# Fitting a helical minibinder to a DUF1653 domain

A surface that mixes nonpolar side chains with acidic and basic ones poses a chemical problem: a binder has to cover the greasy parts without stranding a charge or a backbone polar group away from water. The strands and loops of this site, on a DUF1653 domain-containing protein from the Terrabacteria group, presented such a mixture to a 63-residue helical minibinder. All structures and outcomes here were computed, and none came from an experiment.

Target sequence: MQELQIGRVYRHFKGDYYLVEGLAHDSESGVPCVIYRKLYGDGGLWVRPLEMFLSRVDREKYPEVRQEYRFQLQEIASVAHHGE

Starting binder: RRVFSEEEFERVLSIFERSRRLAERNGLSLEELAELFYLVEGGNEEKARRFREEFSRFVEERR

Each candidate was made from, and compared with, the best design so far, called the reference. Replacements always refer to the binder. The first reference was the starting binder, which had no reliably modelled position on the target.

## L36->A

Shortening L36 in helix 2 to alanine was predicted to be harmful. The replacement removed most of a nonpolar side chain, but neither version docked reliably, so no particular contact could be blamed.

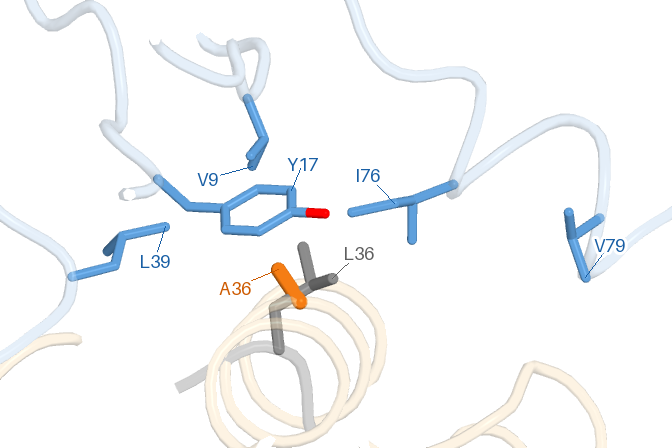
L36->A near target V9, Y17, L39 and I76, with the old side chain gray, the new one orange and target residues blue. Throughout, dashed lines are the polar contacts of just the one model drawn; only those that persist from model to model count as bonds in the text.

## L22->Q + R49->H

This candidate ranked worse. It made a helix 1 leucine polar and exchanged a helix 3 arginine for a mostly neutral ring. The binder's placement stayed uncertain, leaving the decline unexplained.

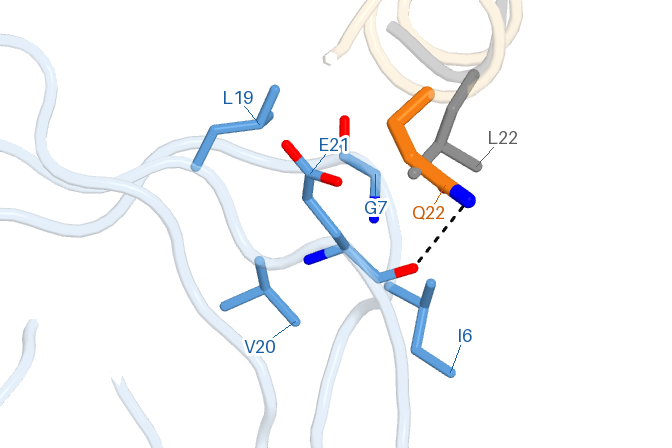
L22->Q near target I6, G7, L19 and E21.

## L22->H + N26->F

With two rings introduced into helix 1, the modelled interaction got weaker. There was still no dependable complex in which to judge either one, and the starting binder remained the reference.

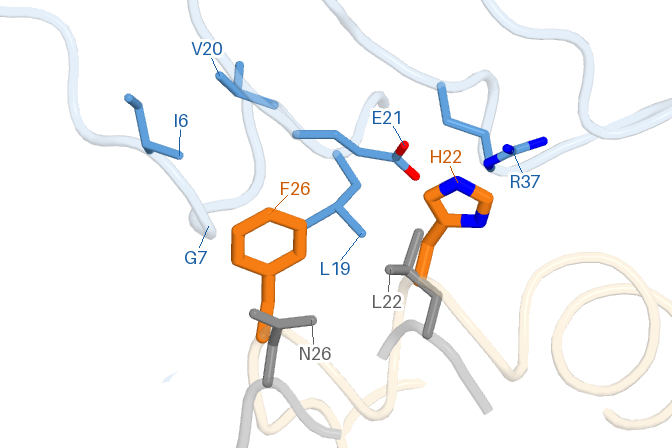
Overlay of L22->H + N26->F near target I6, G7, L19 and E21.

## L33->R

Arginine at position 33 in helix 2 ranked worse than leucine. A charge in place of a nonpolar group may have disturbed the packing between helices, though no trustworthy pose emerged to test that idea.

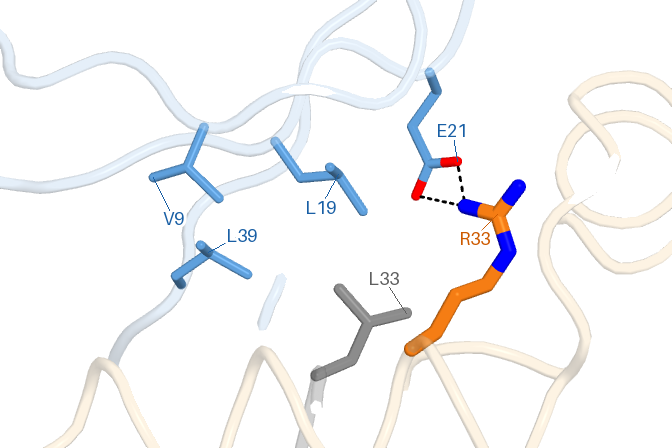
L33->R with target V9, L19, E21 and L39.

## R52->W

Tryptophan in place of R52 in helix 3 was predicted to be harmful. It offered a broad aromatic surface, yet the binder still found no settled position.

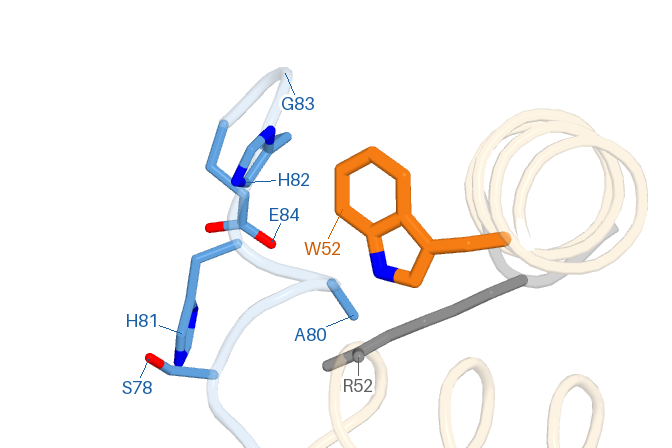
R52->W near target S78, A80, H81 and H82.

## S19->E + A23->M + V40->I

Together these replacements ranked better, and the candidate became the reference. A defined pose appeared, with binder E19 and M23 in helix 1 lying against target L19, and binder I40 in helix 2 against target Y17. Binder E19 also touched target E21, bringing two negative charges close.

All three side chains had grown, and their extra carbons plausibly covered nonpolar target surface that the shorter ones could not reach. Their individual shares were unknown.

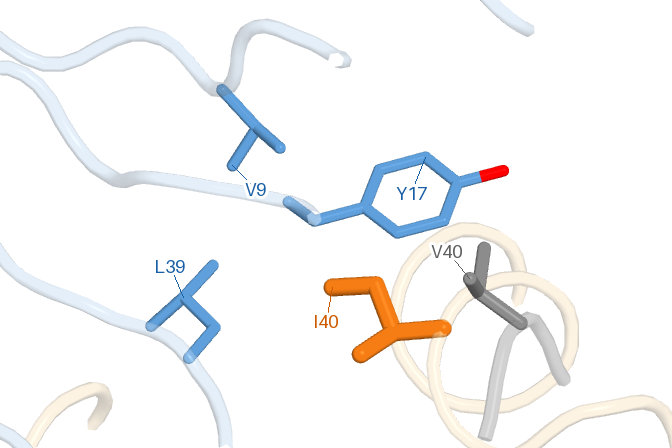
Overlay of V40->I near target V9, Y17 and L39.

## I15->V + E19->D + N26->Q

The modelled interaction became far weaker after these three helix 1 replacements, and the defined pose was lost. In the reference, binder I15 had rested on target R37 and L39, and binder E19 on target L19 and E21. Binder N26 had hydrogen-bonded to the backbone of target I6 and, through its own backbone, to target R8.

Each replacement changed a side chain by just one carbon. Reach therefore seemed to matter as well as chemical class, at one or more of these positions.

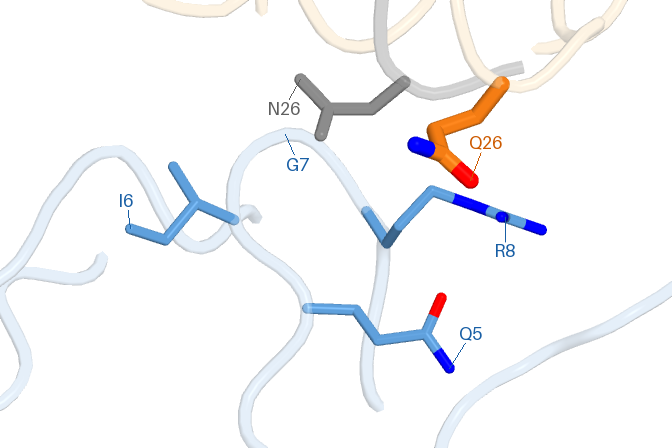
Overlay of N26->Q near target I6, G7 and R8.

## E8->N + I15->F

This helix 1 pair ranked far worse and left the binder without a reliable placement. Binder E8 had hydrogen-bonded to the backbone of target G41, which a shorter asparagine might not reach. Phenylalanine might equally have been too bulky where binder I15 met target R37 and L39. Either could have accounted for the result.

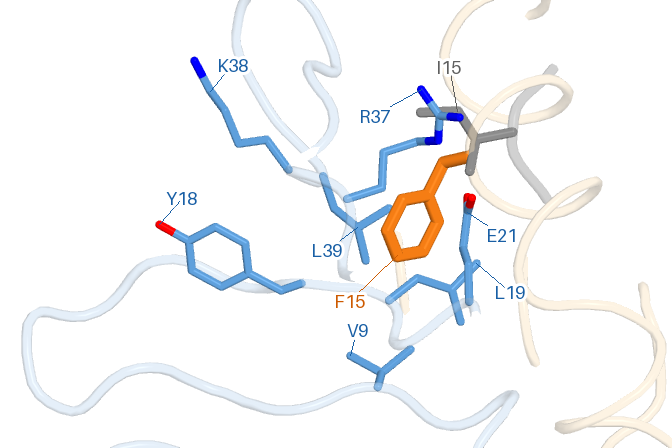
Overlay of I15->F near target L19, R37 and L39.

## L28->V + E54->R

The modelled interaction got stronger, and both replacements were carried forward. Binder V28, in the loop between helices 1 and 2, lay against target R8 just as leucine had. Position 54 in helix 3 made no lasting target contact with either charge. The contacts thus did not explain the gain or show which replacement supplied it.

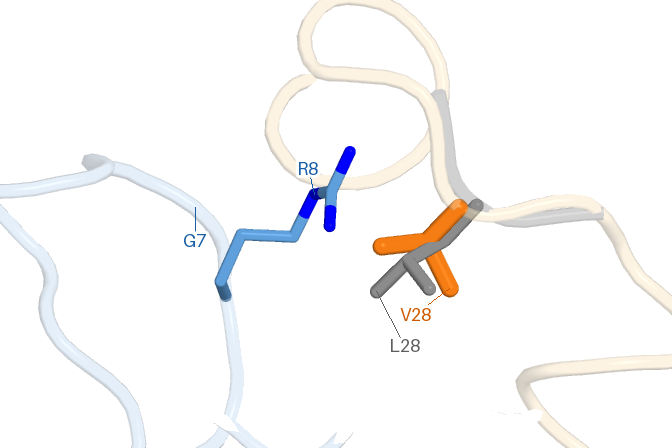
L28->V beside target G7 and R8.

## R11->A + I15->N + E31->D

This combination was predicted to be very harmful, and no convincing pose survived. Alanine removed the helix 1 arginine that had hydrogen-bonded to the backbone of target G41 and touched target D42. Asparagine put a polar amide where binder I15 had met target L39 and R37.

Binder E31 in helix 2 had no regular target partner, making the other two replacements the likelier causes, although neither was tested alone.

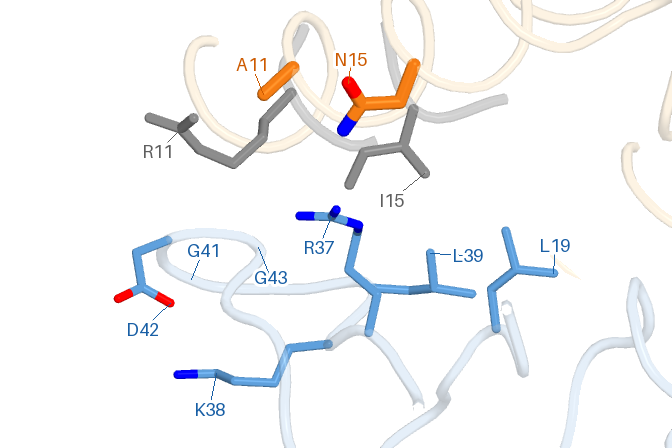
Overlay of I15->N + R11->A near target R37, L39, G41 and D42.

## E8->P

Proline at position 8 ranked worse. It gave up the glutamate's packing and backbone hydrogen bond with target G41, and the salt bridge from binder R2 to target D16 disappeared too. Proline lacks a polar side chain and can distort a helix, so the cost may have combined a lost contact with a disturbed start to helix 1.

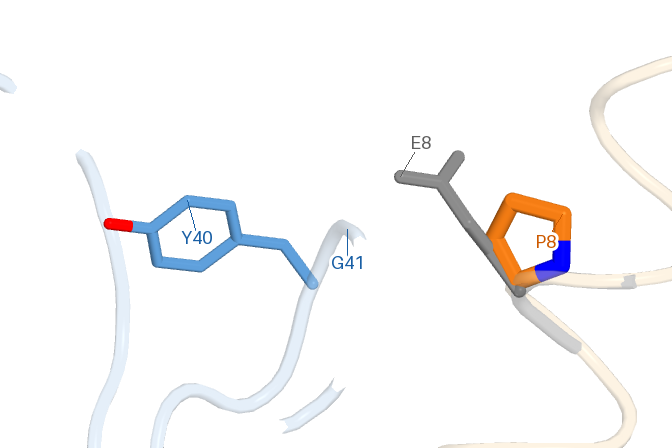
E8->P near target Y40 and G41.

## E8->L + V12->I + L36->Q

Here the modelled interaction weakened sharply, and the pose became uncertain. Leucine could not reproduce the side-chain hydrogen bond from binder E8 to target G41. Isoleucine added bulk where binder V12 met target L39, and glutamine brought polarity to the spot where binder L36 had covered target V9 and I76. Each was a plausible liability.

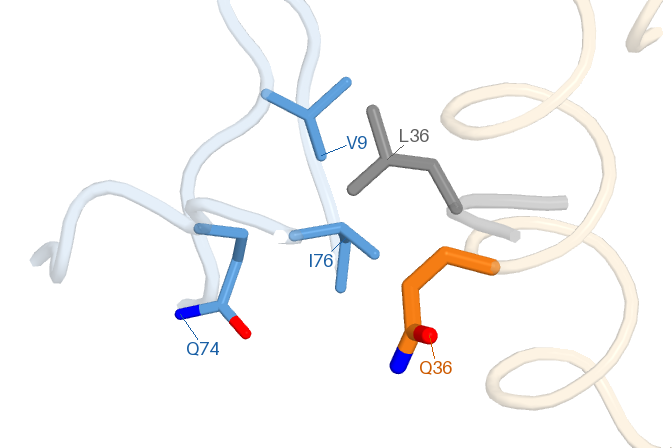
Overlay of L36->Q near target V9, Q74 and I76.

## M23->H + N26->W + E35->Q

The candidate ranked far worse, with no dependable docking. Binder M23 had lain on target L19, binder N26 had bonded to the backbone of target I6, and binder E35 in helix 2 had touched target I76. Rigid rings may have fitted poorly in place of a flexible methionine and a small amide, but the loss of charge at position 35 could not be excluded.

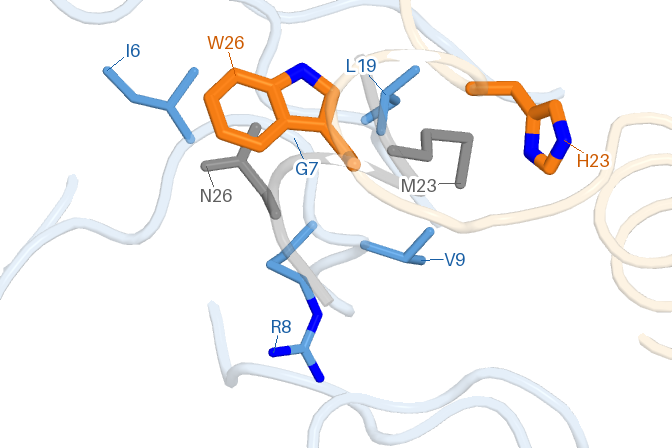
N26->W + M23->H near target I6, R8, V9 and L19.

## E17->Q

Neutralizing E17 in helix 1 was predicted to be helpful, and the reference now included Q17. Neither side chain held a persistent contact with the target, and binder E32 actually stopped touching target I76. Any benefit was presumably indirect, perhaps through the binder's own charge balance.

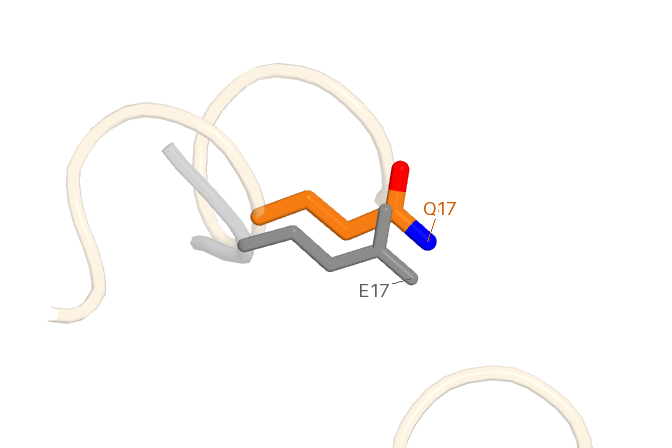
E17->Q, with no target residue near enough to draw.

## L33->I + Y38->R

These helix 2 replacements ranked better and both joined the reference. Neither position engaged the target consistently before or after, but binder F16 in helix 1 gained a contact with target V9. A small adjustment between the helices may have brought these nonpolar groups together. Unlike the earlier arginine, isoleucine kept position 33 hydrophobic, though its effect was not separable from that of Y38->R.

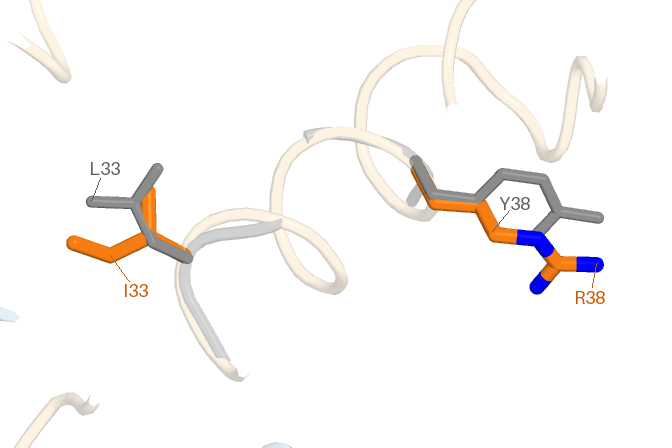
L33->I + Y38->R, with no target residue near enough to draw.

## R2->V

Valine at position 2 was predicted to be harmless, ranking about level with the reference, which kept its arginine. Binder R2, in the N-terminal loop, had formed a salt bridge with target D16 and rested on target Y40; valine did neither. The ion pair apparently contributed little, as often happens when water competes for exposed charges.

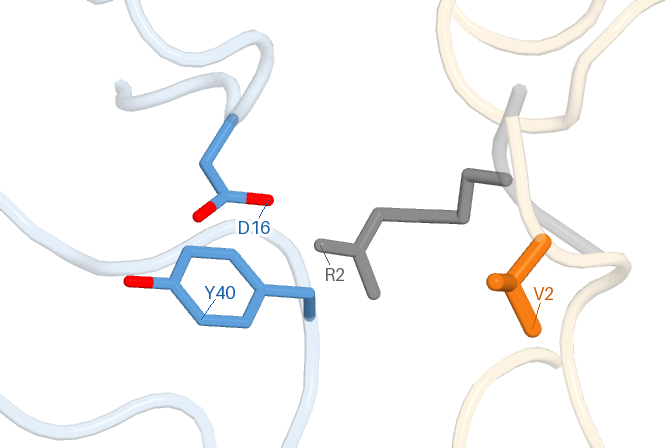
R2->V near target D16 and Y40.

## R18->S

With serine at position 18 in helix 1, the modelled interaction got much weaker. Binder R18 had sat close to target R37, an apparently repulsive pairing that serine removed. However, the pose shifted, breaking the contacts of binder R2 with target D16 and binder F16 with target V9.

The arginine's own contacts did not explain its value. It may have supported the helix, which serine favors less.

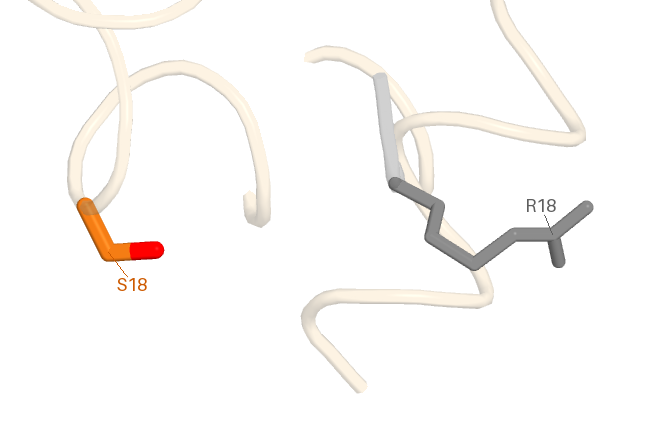
Overlay of R18->S, with no target residue near enough to draw.

## E19->R + M23->F

This pair ranked far worse. Binder R19 still lay on target L19 and E21, now without the like-charge pairing, but formed no salt bridge. Binder F23 kept the contact with target L19. Binder L22 also came to touch target L19, while binder F16 lost target V9.

Bulkier side chains may have changed how helix 1 sat, offsetting any benefit from charge. Neither could be blamed individually.

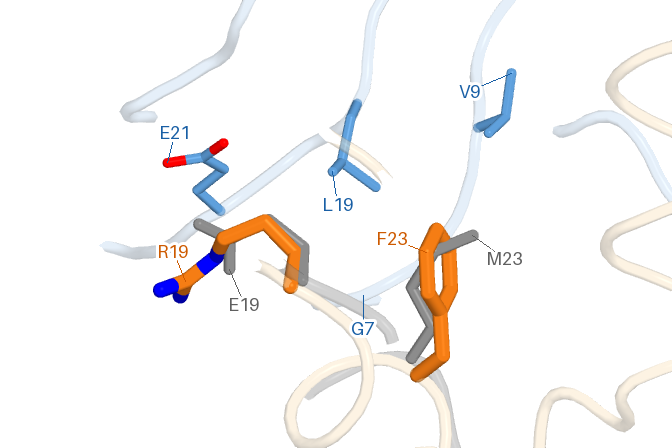
E19->R + M23->F near target V9, L19 and E21.

## N26->D

Aspartate at position 26 was predicted to be very harmful, and the binder lost its defined placement. In this reference, binder N26 lay against target I6, without the hydrogen bond seen earlier. Aspartate has nearly the same shape but is charged and lacks the amide donor, which probably made it costly beside a nonpolar side chain and backbone carbonyls. The neutral F, Q and W had also appeared only in candidates that ranked worse, always alongside other replacements, so size may have mattered too.

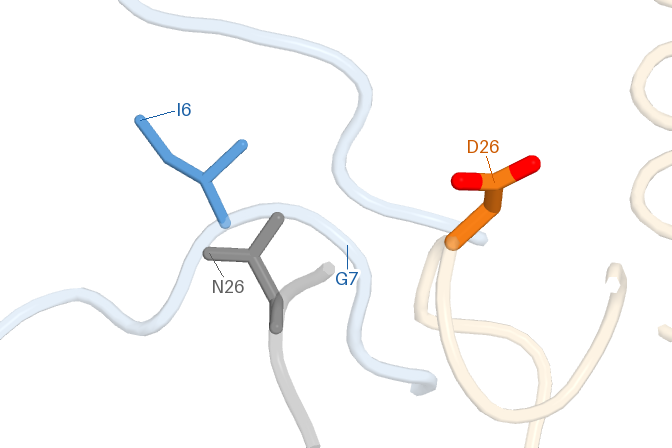
Overlay of N26->D near target I6 and G7.

## The resulting design

The best design carried E17->Q + S19->E + A23->M + L28->V + L33->I + Y38->R + V40->I + E54->R. It ranked far better than the start and had a confidently predicted interface.

Final binder: RRVFSEEEFERVLSIFQRERRLMERNGVSLEEIAELFRLIEGGNEEKARRFRERFSRFVEERR

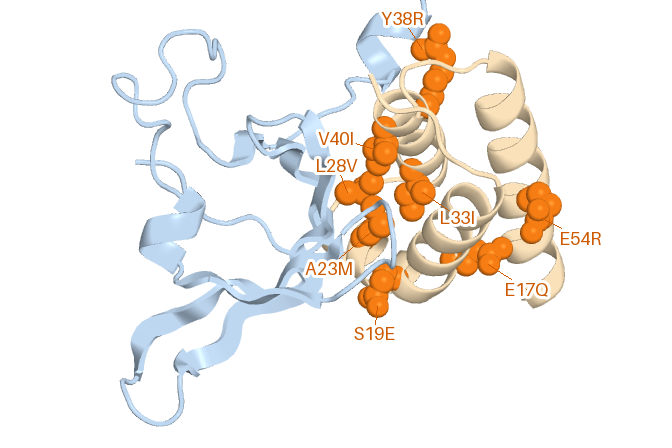
The final complex, with the target pale blue, the binder pale orange and side chains that differ from the start as orange spheres.

## What this target wants from a binder

The predictions favored nonpolar coverage from two helices. In helix 1, binder V12, I15 and F16 gathered around target L39, with the phenylalanine also reaching target V9. Binder L22 lay on target G7 and E21, and binder M23 on target L19. In helix 2, binder L36 covered target V9 and I76, while binder L39 and I40 met target Y17. Bulkier or more polar alternatives generally fared poorly, though mostly in combinations.

Around this core, the models favored long polar side chains at binder positions 8 and 11, where glutamate and arginine bonded to the backbone of target G41. They also favored a small neutral amide at binder position 26, beside target I6. Single replacements argued against proline at 8, serine at 18 and aspartate at 26.

Charge pairing alone was a poor guide to the predictions. The salt bridge to target D16 was dispensable, while binder R18 and E19 remained in the best design despite their like-charged neighbors. The computed rankings favored preserving the fit of helix 1 and looking for further gains at positions outside the direct interface.